Redesigning a minibinder against a DNA gyrase inhibitor

The target is a DNA gyrase inhibitor from Eubacteriales.

Target sequence: MVEESSFSHGVTLDALDNAGKLITVENLDSFTVIYERKKGNYHQLPLEWCRFIEKYEHLATEETLYMECTIDDPTITDEDHCMYDLCQTVSSEQLVLKKNEHILLQNFQGGKYAAYHFKGFSQFLFMVYQEIFCRWFSKTGNQLDERRPIFDIYRLVGEDGYMEIDICFPLK

Starting binder: KKFKFIPAAFIRYIFLKLRKEFRELNGDDDDDEDEEELFLYIKKNYKKYVKDNPEMLEAFEEFFQ

Predicted structure:
């Protein structure tokens, strides 16, 4: 249920003709993630992702989602001090079987989110963020819930920088 | 192709930082004009965030051309 309702029916971003249709308002279920908190140094983040994936791949399944969670508000926090979490989802069955490993876990609280279903190269996300922050919130009257983090779900990352991600914005 | 994965959170960071700068300099008088001018502002100012990373700089330069 959770995997199917939240992330299995992404809308492609190839045609931004109907940008509002690429954003769905969803109620996401809570889930648990393995996480590592990082600070600053966005330039090393691709390498940190490779290290994170390799470190926990023995726990990954075909249902595993990789998530990047923004902790700090970039409009007030300098780059060197911004914190973010690298995350891998786990099931309750995996938690029981892997209890003896010393890994950090957190629960990701569900709730109401706007999800932008993106497929393309990373740098085109500037257009996505412009659509979301400059148009969608104003047009729909929705408001970002600043008490919960924005997170990105990486469904596919190609070697050439192509990716398929869901960008999830918590809504009040 | 030499494009490398650039985390969505980094691009969001750059966007929000530059949008804040833009709004403080120019105000929010007209959303349509602000959006085009915002994009040009980002195109003019993004390099300070990626100047020491040639692979990211190349990816952004290809996008902004």
């Amino acid at each position: 249920m959770v995997e199917e309702s939240s992330f299995s029916h992404g809308v492609t971003l190839d045609a931004l003709d109907n940008a509002g249709k690429l954003i769905t308002v969803e109620n996401l279920d809570s889930f648990t993630v393995i996480y590592e908190r990082k600070k600053g140094n966005y330039h090393q983040l691709p390498l940190e992702w490779c290290r994170f994936i390799e470190k926990y791949e023995h726990l990954a399944t075909e249902e595993t989602l990789y998530m990047e969670c923004t902790i700090d508000d970039p409009t007030i926090t300098d780059e060197d001090h911004c914190m973010y979490d690298l995350c891998q989802t786990v099931s309750s069955e995996q938690l029981v079987l892997k209890k003896n490993e010393h890994i950090l876990l957190q629960n990701f609280q569900g709730g109401k989110y706007a999800a932008y279903h993106f497929k393309g190269f990373s740098q085109f996300l500037f257009m996505v963020y412009q659509e979301i922050f400059c148009r969608w919130f104003s047009k729909t009257g929705n408001q970002l819930d600043e008490r919960r983090p924005i997170f990105d779900i990486y469904r596919l990352v190609g070697e050439d920088g192509y990716m398929e991600i869901d960008i999830c914005f918590p809504l009040k | 192709k030499k494009f490398k994965f650039i985390p969505a959170a980094f691009i969001r960071y750059i966007f929000l930082k530059l949008r804040k700068e833009f709004r403080e300099l120019n105000g929010d008088d007209d959303d349509d004009e602000d959006e085009e001018e915002l994009f040009l502002y980002i195109k003019k100012n993004y390099k300070k965030y990626v100047k020491d990373n040639p692979e990211m700089l190349e990816a952004f330069e290809e996008f902004f051309q």

Every structure and outcome here comes from computational prediction, and none has been measured.

1. Q: What does Ile11→Val/Asn53→Asp/Phe63→Leu do to the starting binder? A: The modelled interface is about as good as before, so the start is kept. The smaller Val11 in helix 1 gives up target Ser122, and Leu63 in helix 3 gives up Met127, but both retain their other contacts. Loop residue 53 still hydrogen-bonds to target His43. Modest trimming that preserves hydrophobic character seems tolerated.

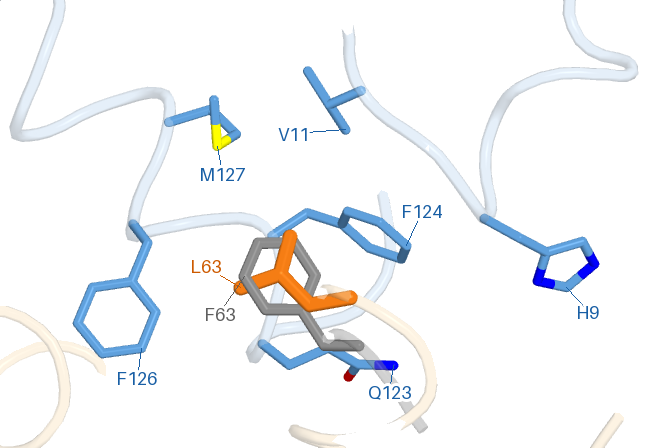
Phe63→Leu near target Gln123, Phe124 and Phe126, with the old side chain gray, the new one orange and target residues blue. Only one of the repeated predictions is pictured each time, with dashes for its possible hydrogen bonds; some don't hold up in repeat predictions, and the text doesn't count them.

2. Q: How does Phe3→Tyr/Pro7→Glu, in the binder's opening loop, fare? A: It scores far below the start, and no reliable binding arrangement emerges. Phe3 originally touches target Phe121, while Pro7 rests on Leu45 and Pro46. Replacing a rigid proline with a charged side chain beside that nonpolar patch is a plausible cause.

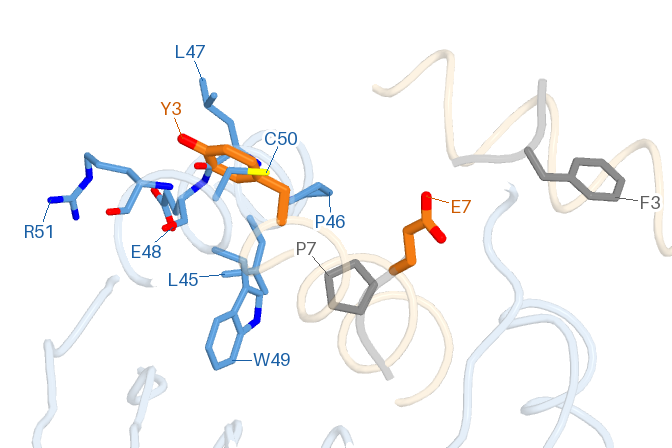
Phe3→Tyr/Pro7→Glu laid onto the earlier pose, with target Leu45, Pro46 and Trp49.

3. Q: What about Phe5→Gln/Leu16→Phe? A: The modelled interface deteriorates sharply. In the opening loop, Gln5 hydrogen-bonds to the target backbone at Gly158 and Tyr162, but abandons Pro46, Tyr154 and Val157. Position 16 in helix 1 keeps the same partners, target Pro74 and Phe133. The new polar bonds probably cannot repay the lost aromatic packing.

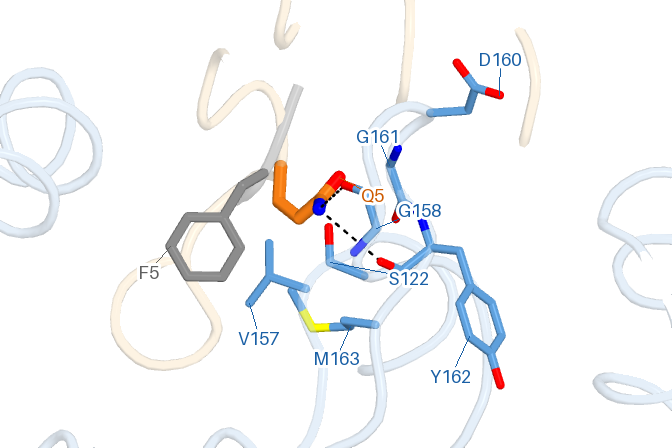
Phe5→Gln beside target Val157, Gly158, Tyr162 and Met163.

4. Q: What follows from Phe10→Ile/Arg12→Tyr in helix 1? A: The modelled interface improves, making this the best design so far. Ile10 keeps target Tyr42 and exchanges His43 and Glu79 for the nonpolar Leu45 and Pro46. Tyr12 gives up arginine's hydrogen bonds and its salt bridge to target Asp152, instead nestling among Thr70, Tyr129, Phe133, Ile150 and Phe169. Both positions appear to suit hydrophobic packing, though their contributions cannot be separated.

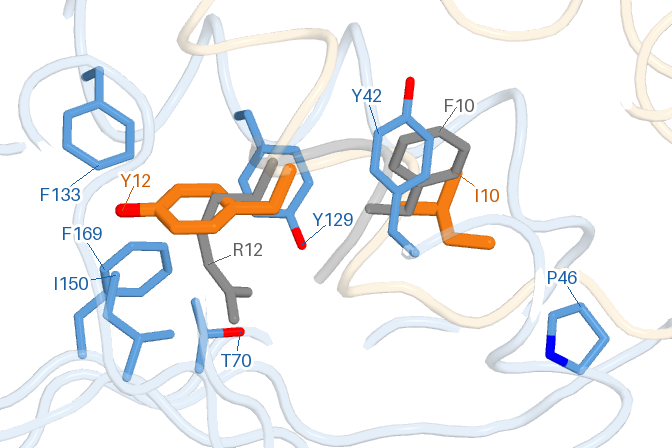
Phe10→Ile/Arg12→Tyr with target Tyr42, Pro46, Tyr129, Phe133 and Phe169.

5. Q: Building on that, how does Phe5→Tyr/Tyr12→Arg/Ala59→Pro perform? A: It is expected to be a much weaker binder. Arg12 recovers the salt bridge to target Asp152 but leaves Phe133 and Phe169. Tyr5 loses target Trp49 and Tyr154. Pro59 forfeits a backbone hydrogen bond to target Gln123 and, lacking an amide hydrogen, may disturb helix 3.

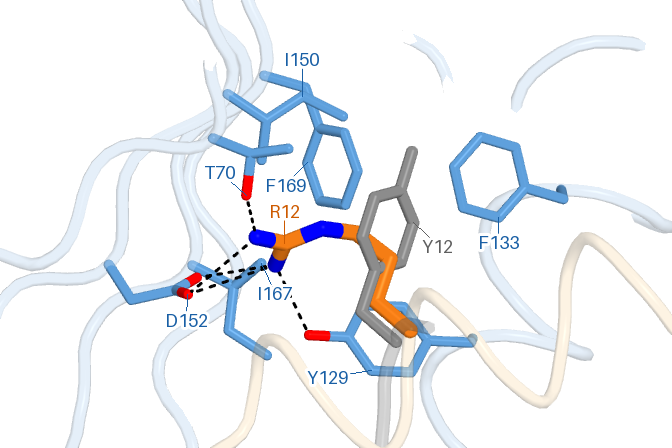
Tyr12→Arg among target Tyr129, Phe133, Asp152 and Phe169.

6. Q: Where does Ile10→Asn/Tyr12→Ile/Glu36→Asp lead? A: The candidate scores far below the best design so far, and its placement is uncertain. Asn10 puts a polar group where isoleucine met target Leu45 and Pro46, and Ile12 may be too short for tyrosine's pocket. Glu36 in helix 2 had no stable target contact to lose.

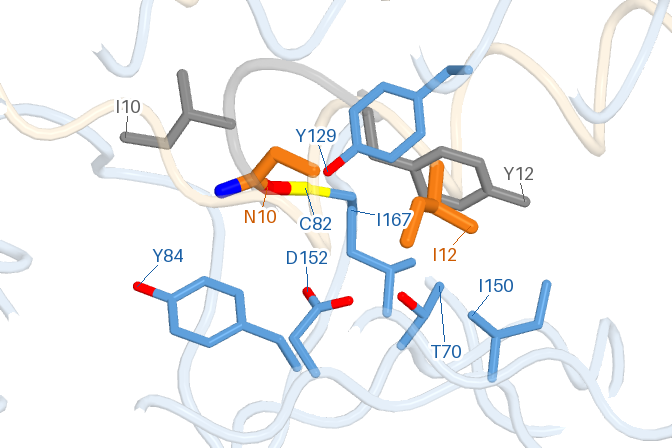
Ile10→Asn/Tyr12→Ile with target Thr70, Tyr129 and Ile150.

7. Q: What happens with Tyr12→His/Phe39→Trp/Phe63→Tyr? A: The modelled interface deteriorates greatly. His12 hydrogen-bonds to target Thr70 but misses Phe133 and Phe169. Trp39 in helix 2 trades target Met127 for Phe126, Tyr129 and Cys134, while Tyr63 hydrogen-bonds to Gln130. Binder Glu35 loses its salt bridge to target Arg135. The bulkier residues may shift the helices, and histidine may underfill its pocket.

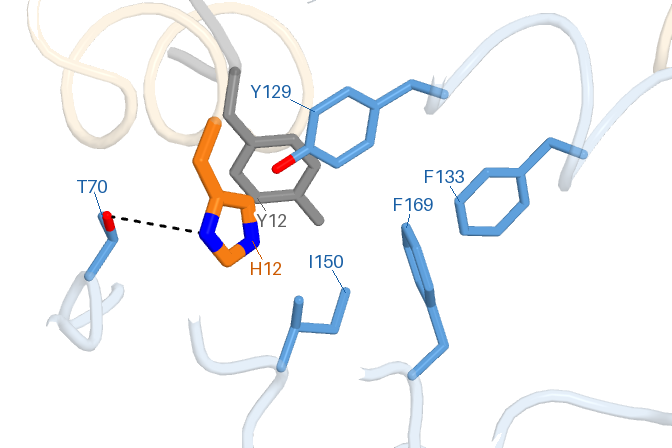
Tyr12→His beside target Thr70, Tyr129, Phe133 and Phe169.

8. Q: How does the binder respond to Phe15→Met/Phe39→Ala/Phe60→Tyr? A: Predicted binding is much weaker. Met15 in helix 1 no longer reaches target Phe133, and Ala39 loses Met127 and only grazes Gln130. Tyr60 in helix 3 gains a hydrogen bond to the backbone of target Ser122, but binder Ile6 loses its own bond there. Removing two rings probably leaves the target's hydrophobic helix poorly covered.

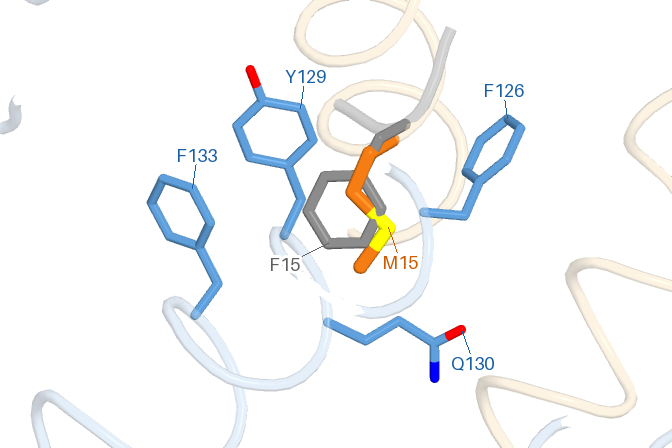
Phe15→Met against target Phe126, Tyr129, Gln130 and Phe133.

9. Q: What is the effect of Ile11→Arg/Val50→Met/Phe63→Ile? A: This candidate scores far lower, with no dependable model of the complex. Ile11 normally sits against target Leu125, Phe126 and Tyr129, where burying a charge is likely costly. Val50 in helix 2 only brushed target His43, and Phe63 accepted leucine earlier, so Arg11 is the leading suspect.

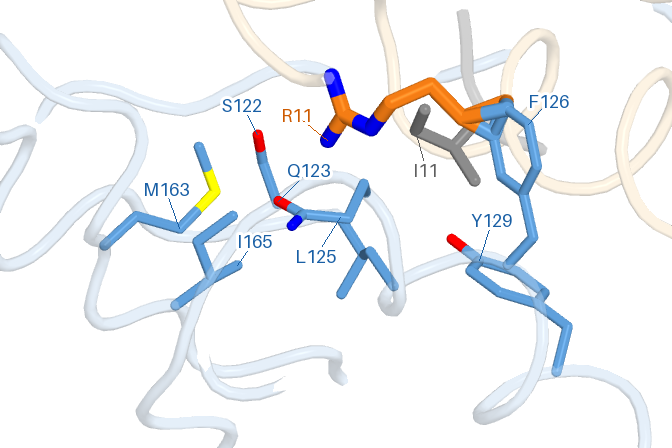
Ile11→Arg near target Leu125, Phe126 and Tyr129.

10. Q: And Pro7→Tyr/Ile42→Val? A: The modelled interface deteriorates severely, leaving the binder's position unresolved. Pro7 had fitted against target Leu45, Pro46 and Trp49, and Ile42 in helix 2 against Phe126. Both replacements tried for Pro7 accompany large setbacks, suggesting that its compact, rigid ring matters, though neither was tested alone.

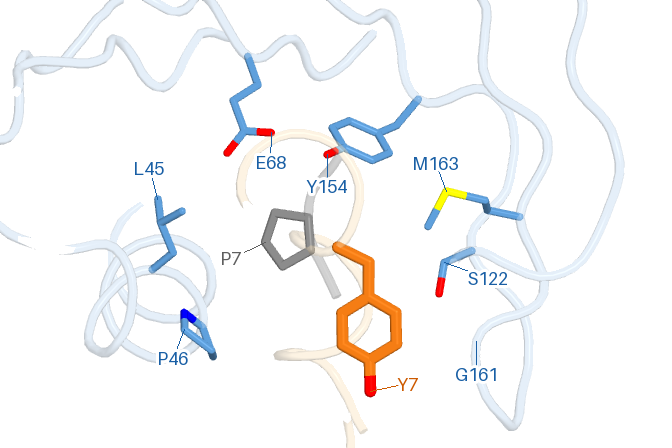
Pro7→Tyr with target Leu45, Pro46 and Tyr154.

11. Q: What comes of Ala8→Tyr/Glu35→Tyr/Phe63→Asn? A: It scores far below the best design so far and finds no convincing fit. Ala8, at the start of helix 1, lies close enough for a backbone hydrogen bond to target Tyr154, so tyrosine may crowd the site. The other substitutions remove Glu35's charge beside target Arg135 and Phe63's ring beside Phe124.

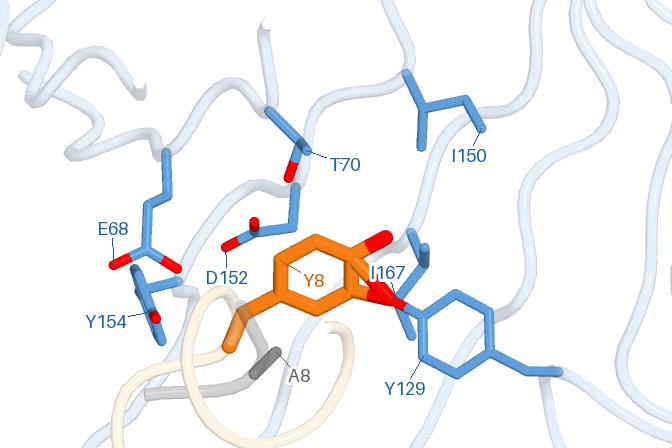
Ala8→Tyr near target Glu68, Asp152 and Tyr154.

12. Q: How does Phe5→Glu/Ile6→Gln/Phe39→Glu compare? A: Expected binding is far weaker, and the prediction cannot place the binder with confidence. Three hydrophobic residues become polar or charged: Phe5 against target Trp49, Tyr154 and Val157, Ile6 against Ser122, and Phe39 against Met127 and Gln130. These largely nonpolar surroundings probably offer little compensation for stripping water from the new groups.

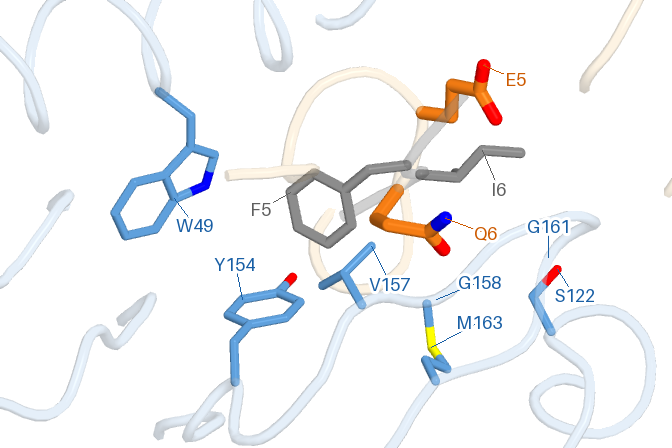
Phe5→Glu/Ile6→Gln with target Trp49, Ser122, Tyr154 and Val157.

13. Q: What does Lys1→Ser/Tyr12→Phe/Lys17→Tyr bring? A: The modelled interface deteriorates. Phe12 keeps tyrosine's partners except target Phe169. Tyr17 in helix 1 reaches beyond target Pro74 to hydrogen-bond with the backbone of Thr77, Asp78 and Glu79, while binder Tyr13 loses Glu79. Position 1 stays free. The contacts do not clearly explain the decline.

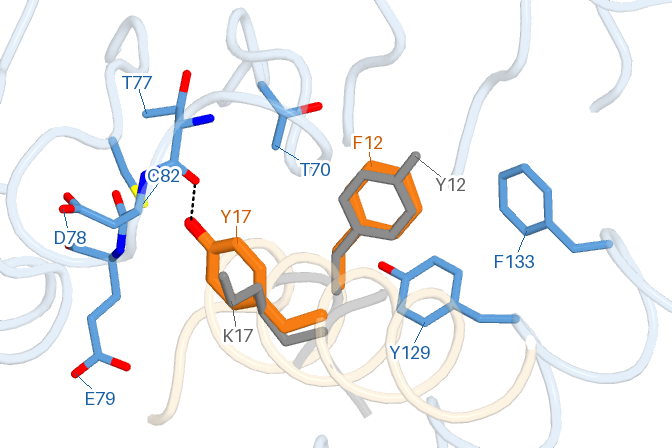
Tyr12→Phe/Lys17→Tyr with target Thr77, Asp78, Glu79 and Phe133.

14. Q: What results from Phe5→Asp/Glu35→Trp/Asp52→Lys? A: The candidate scores much lower, without a trustworthy binding geometry. Asp5 places a short acid where a ring met target Trp49, Tyr154 and Val157, echoing earlier setbacks at this position. Trp35 adds bulk beside target Cys134 and Arg135, whereas loop residue Asp52 had little contact beyond grazing His43.

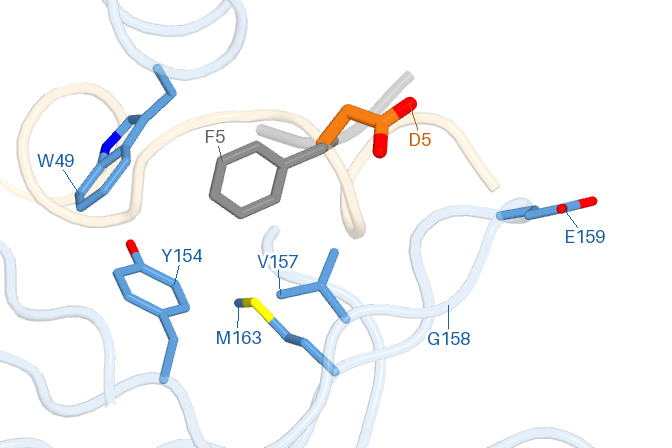
Phe5→Asp laid onto the earlier pose, beside target Trp49, Tyr154 and Val157.

15. Q: How does Lys1→Arg/Phe3→Gln/Glu35→Leu turn out? A: It is expected to be a stronger binder and becomes the best design so far. Leu35 in helix 2 surrenders the salt bridge to target Arg135, yet packs against that residue, Cys134 and the target's Leu16, keeping the backbone hydrogen bond to Gln130. Arg1 makes no stable contact, and Gln3 leaves target Phe121 and Gln123. Leucine's hydrophobic fit is the likeliest source of the gain.

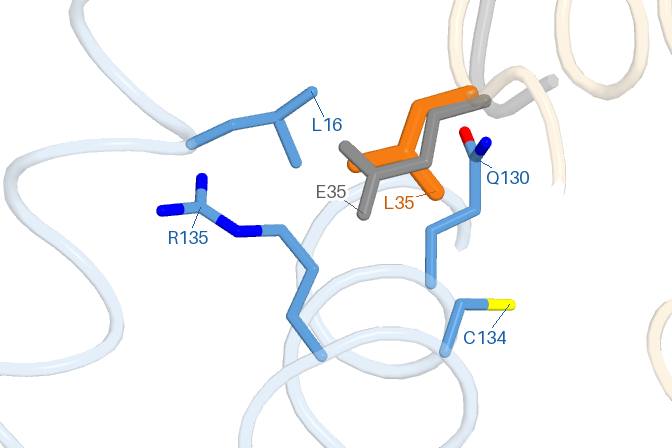
Glu35→Leu among target Leu16, Gln130, Cys134 and Arg135.

16. Q: From there, what does Lys2→Ile/Ala8→Pro/Tyr13→Met do? A: It scores below the best design so far. Ile2 in the opening loop gains target Pro46, and Met13 in helix 1 keeps Tyr42, Pro74 and Glu79. Pro8 adds packing around target Leu125 and Ile165 but cannot donate alanine's backbone hydrogen bond to Tyr154. That loss, along with binder Pro7 leaving target Trp49, may outweigh the added contacts.

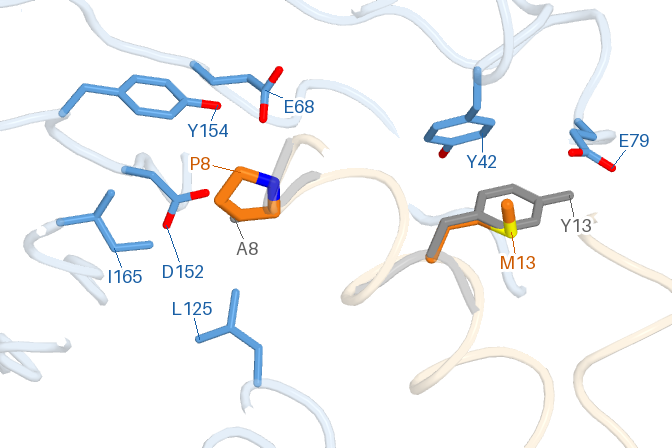
Ala8→Pro/Tyr13→Met with target Tyr42, Glu79, Leu125 and Tyr154.

The best design overall is candidate 15, which carries Lys1→Arg/Phe3→Gln/Phe10→Ile/Arg12→Tyr/Glu35→Leu. It scores above the start, and its interface is confidently predicted.

Final binder: RKQKFIPAAIIYYIFLKLRKEFRELNGDDDDDEDLEELFLYIKKNYKKYVKDNPEMLEAFEEFFQ

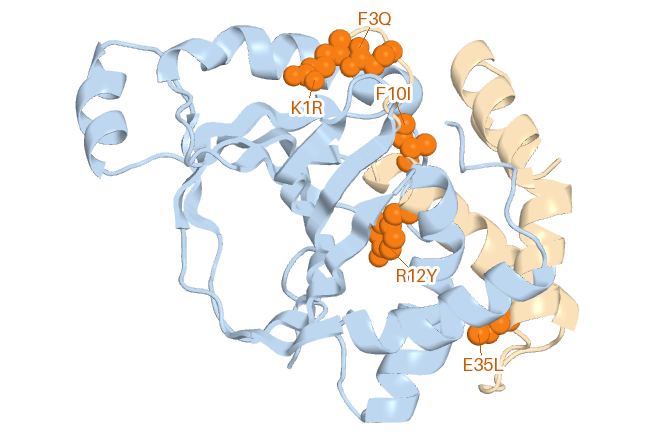
The final complex, with the target pale blue, the binder pale orange and side chains that differ from the start as orange spheres.

So what does this target want? The predictions favor a largely hydrophobic face built around the binder's opening loop and helix 1. Phe5 covers target Trp49, Tyr154 and Val157, while compact Pro7 and aliphatic Ile10 meet Leu45 and Pro46. Ala8 stays small, with its backbone free to bond to target Tyr154. Ile11 and Phe15 lie against target Phe126 and Tyr129, and Tyr12 fills the pocket by Phe133 and Ile150. The other helices contribute Leu35 beside target Cys134, Phe39 on Met127, and Ile42, Phe60 and Phe64 around Phe126.

The predictions disfavor polar or charged residues at binder positions 5, 7, 10 and 11, large rings at 7, 8 and 35, and proline at 8 or 59. Both improvements exchange a salt bridge for packing, while extra hydrogen bonds repeatedly fail to rescue a candidate. Because every candidate combines substitutions, these preferences remain inferences about the individual positions.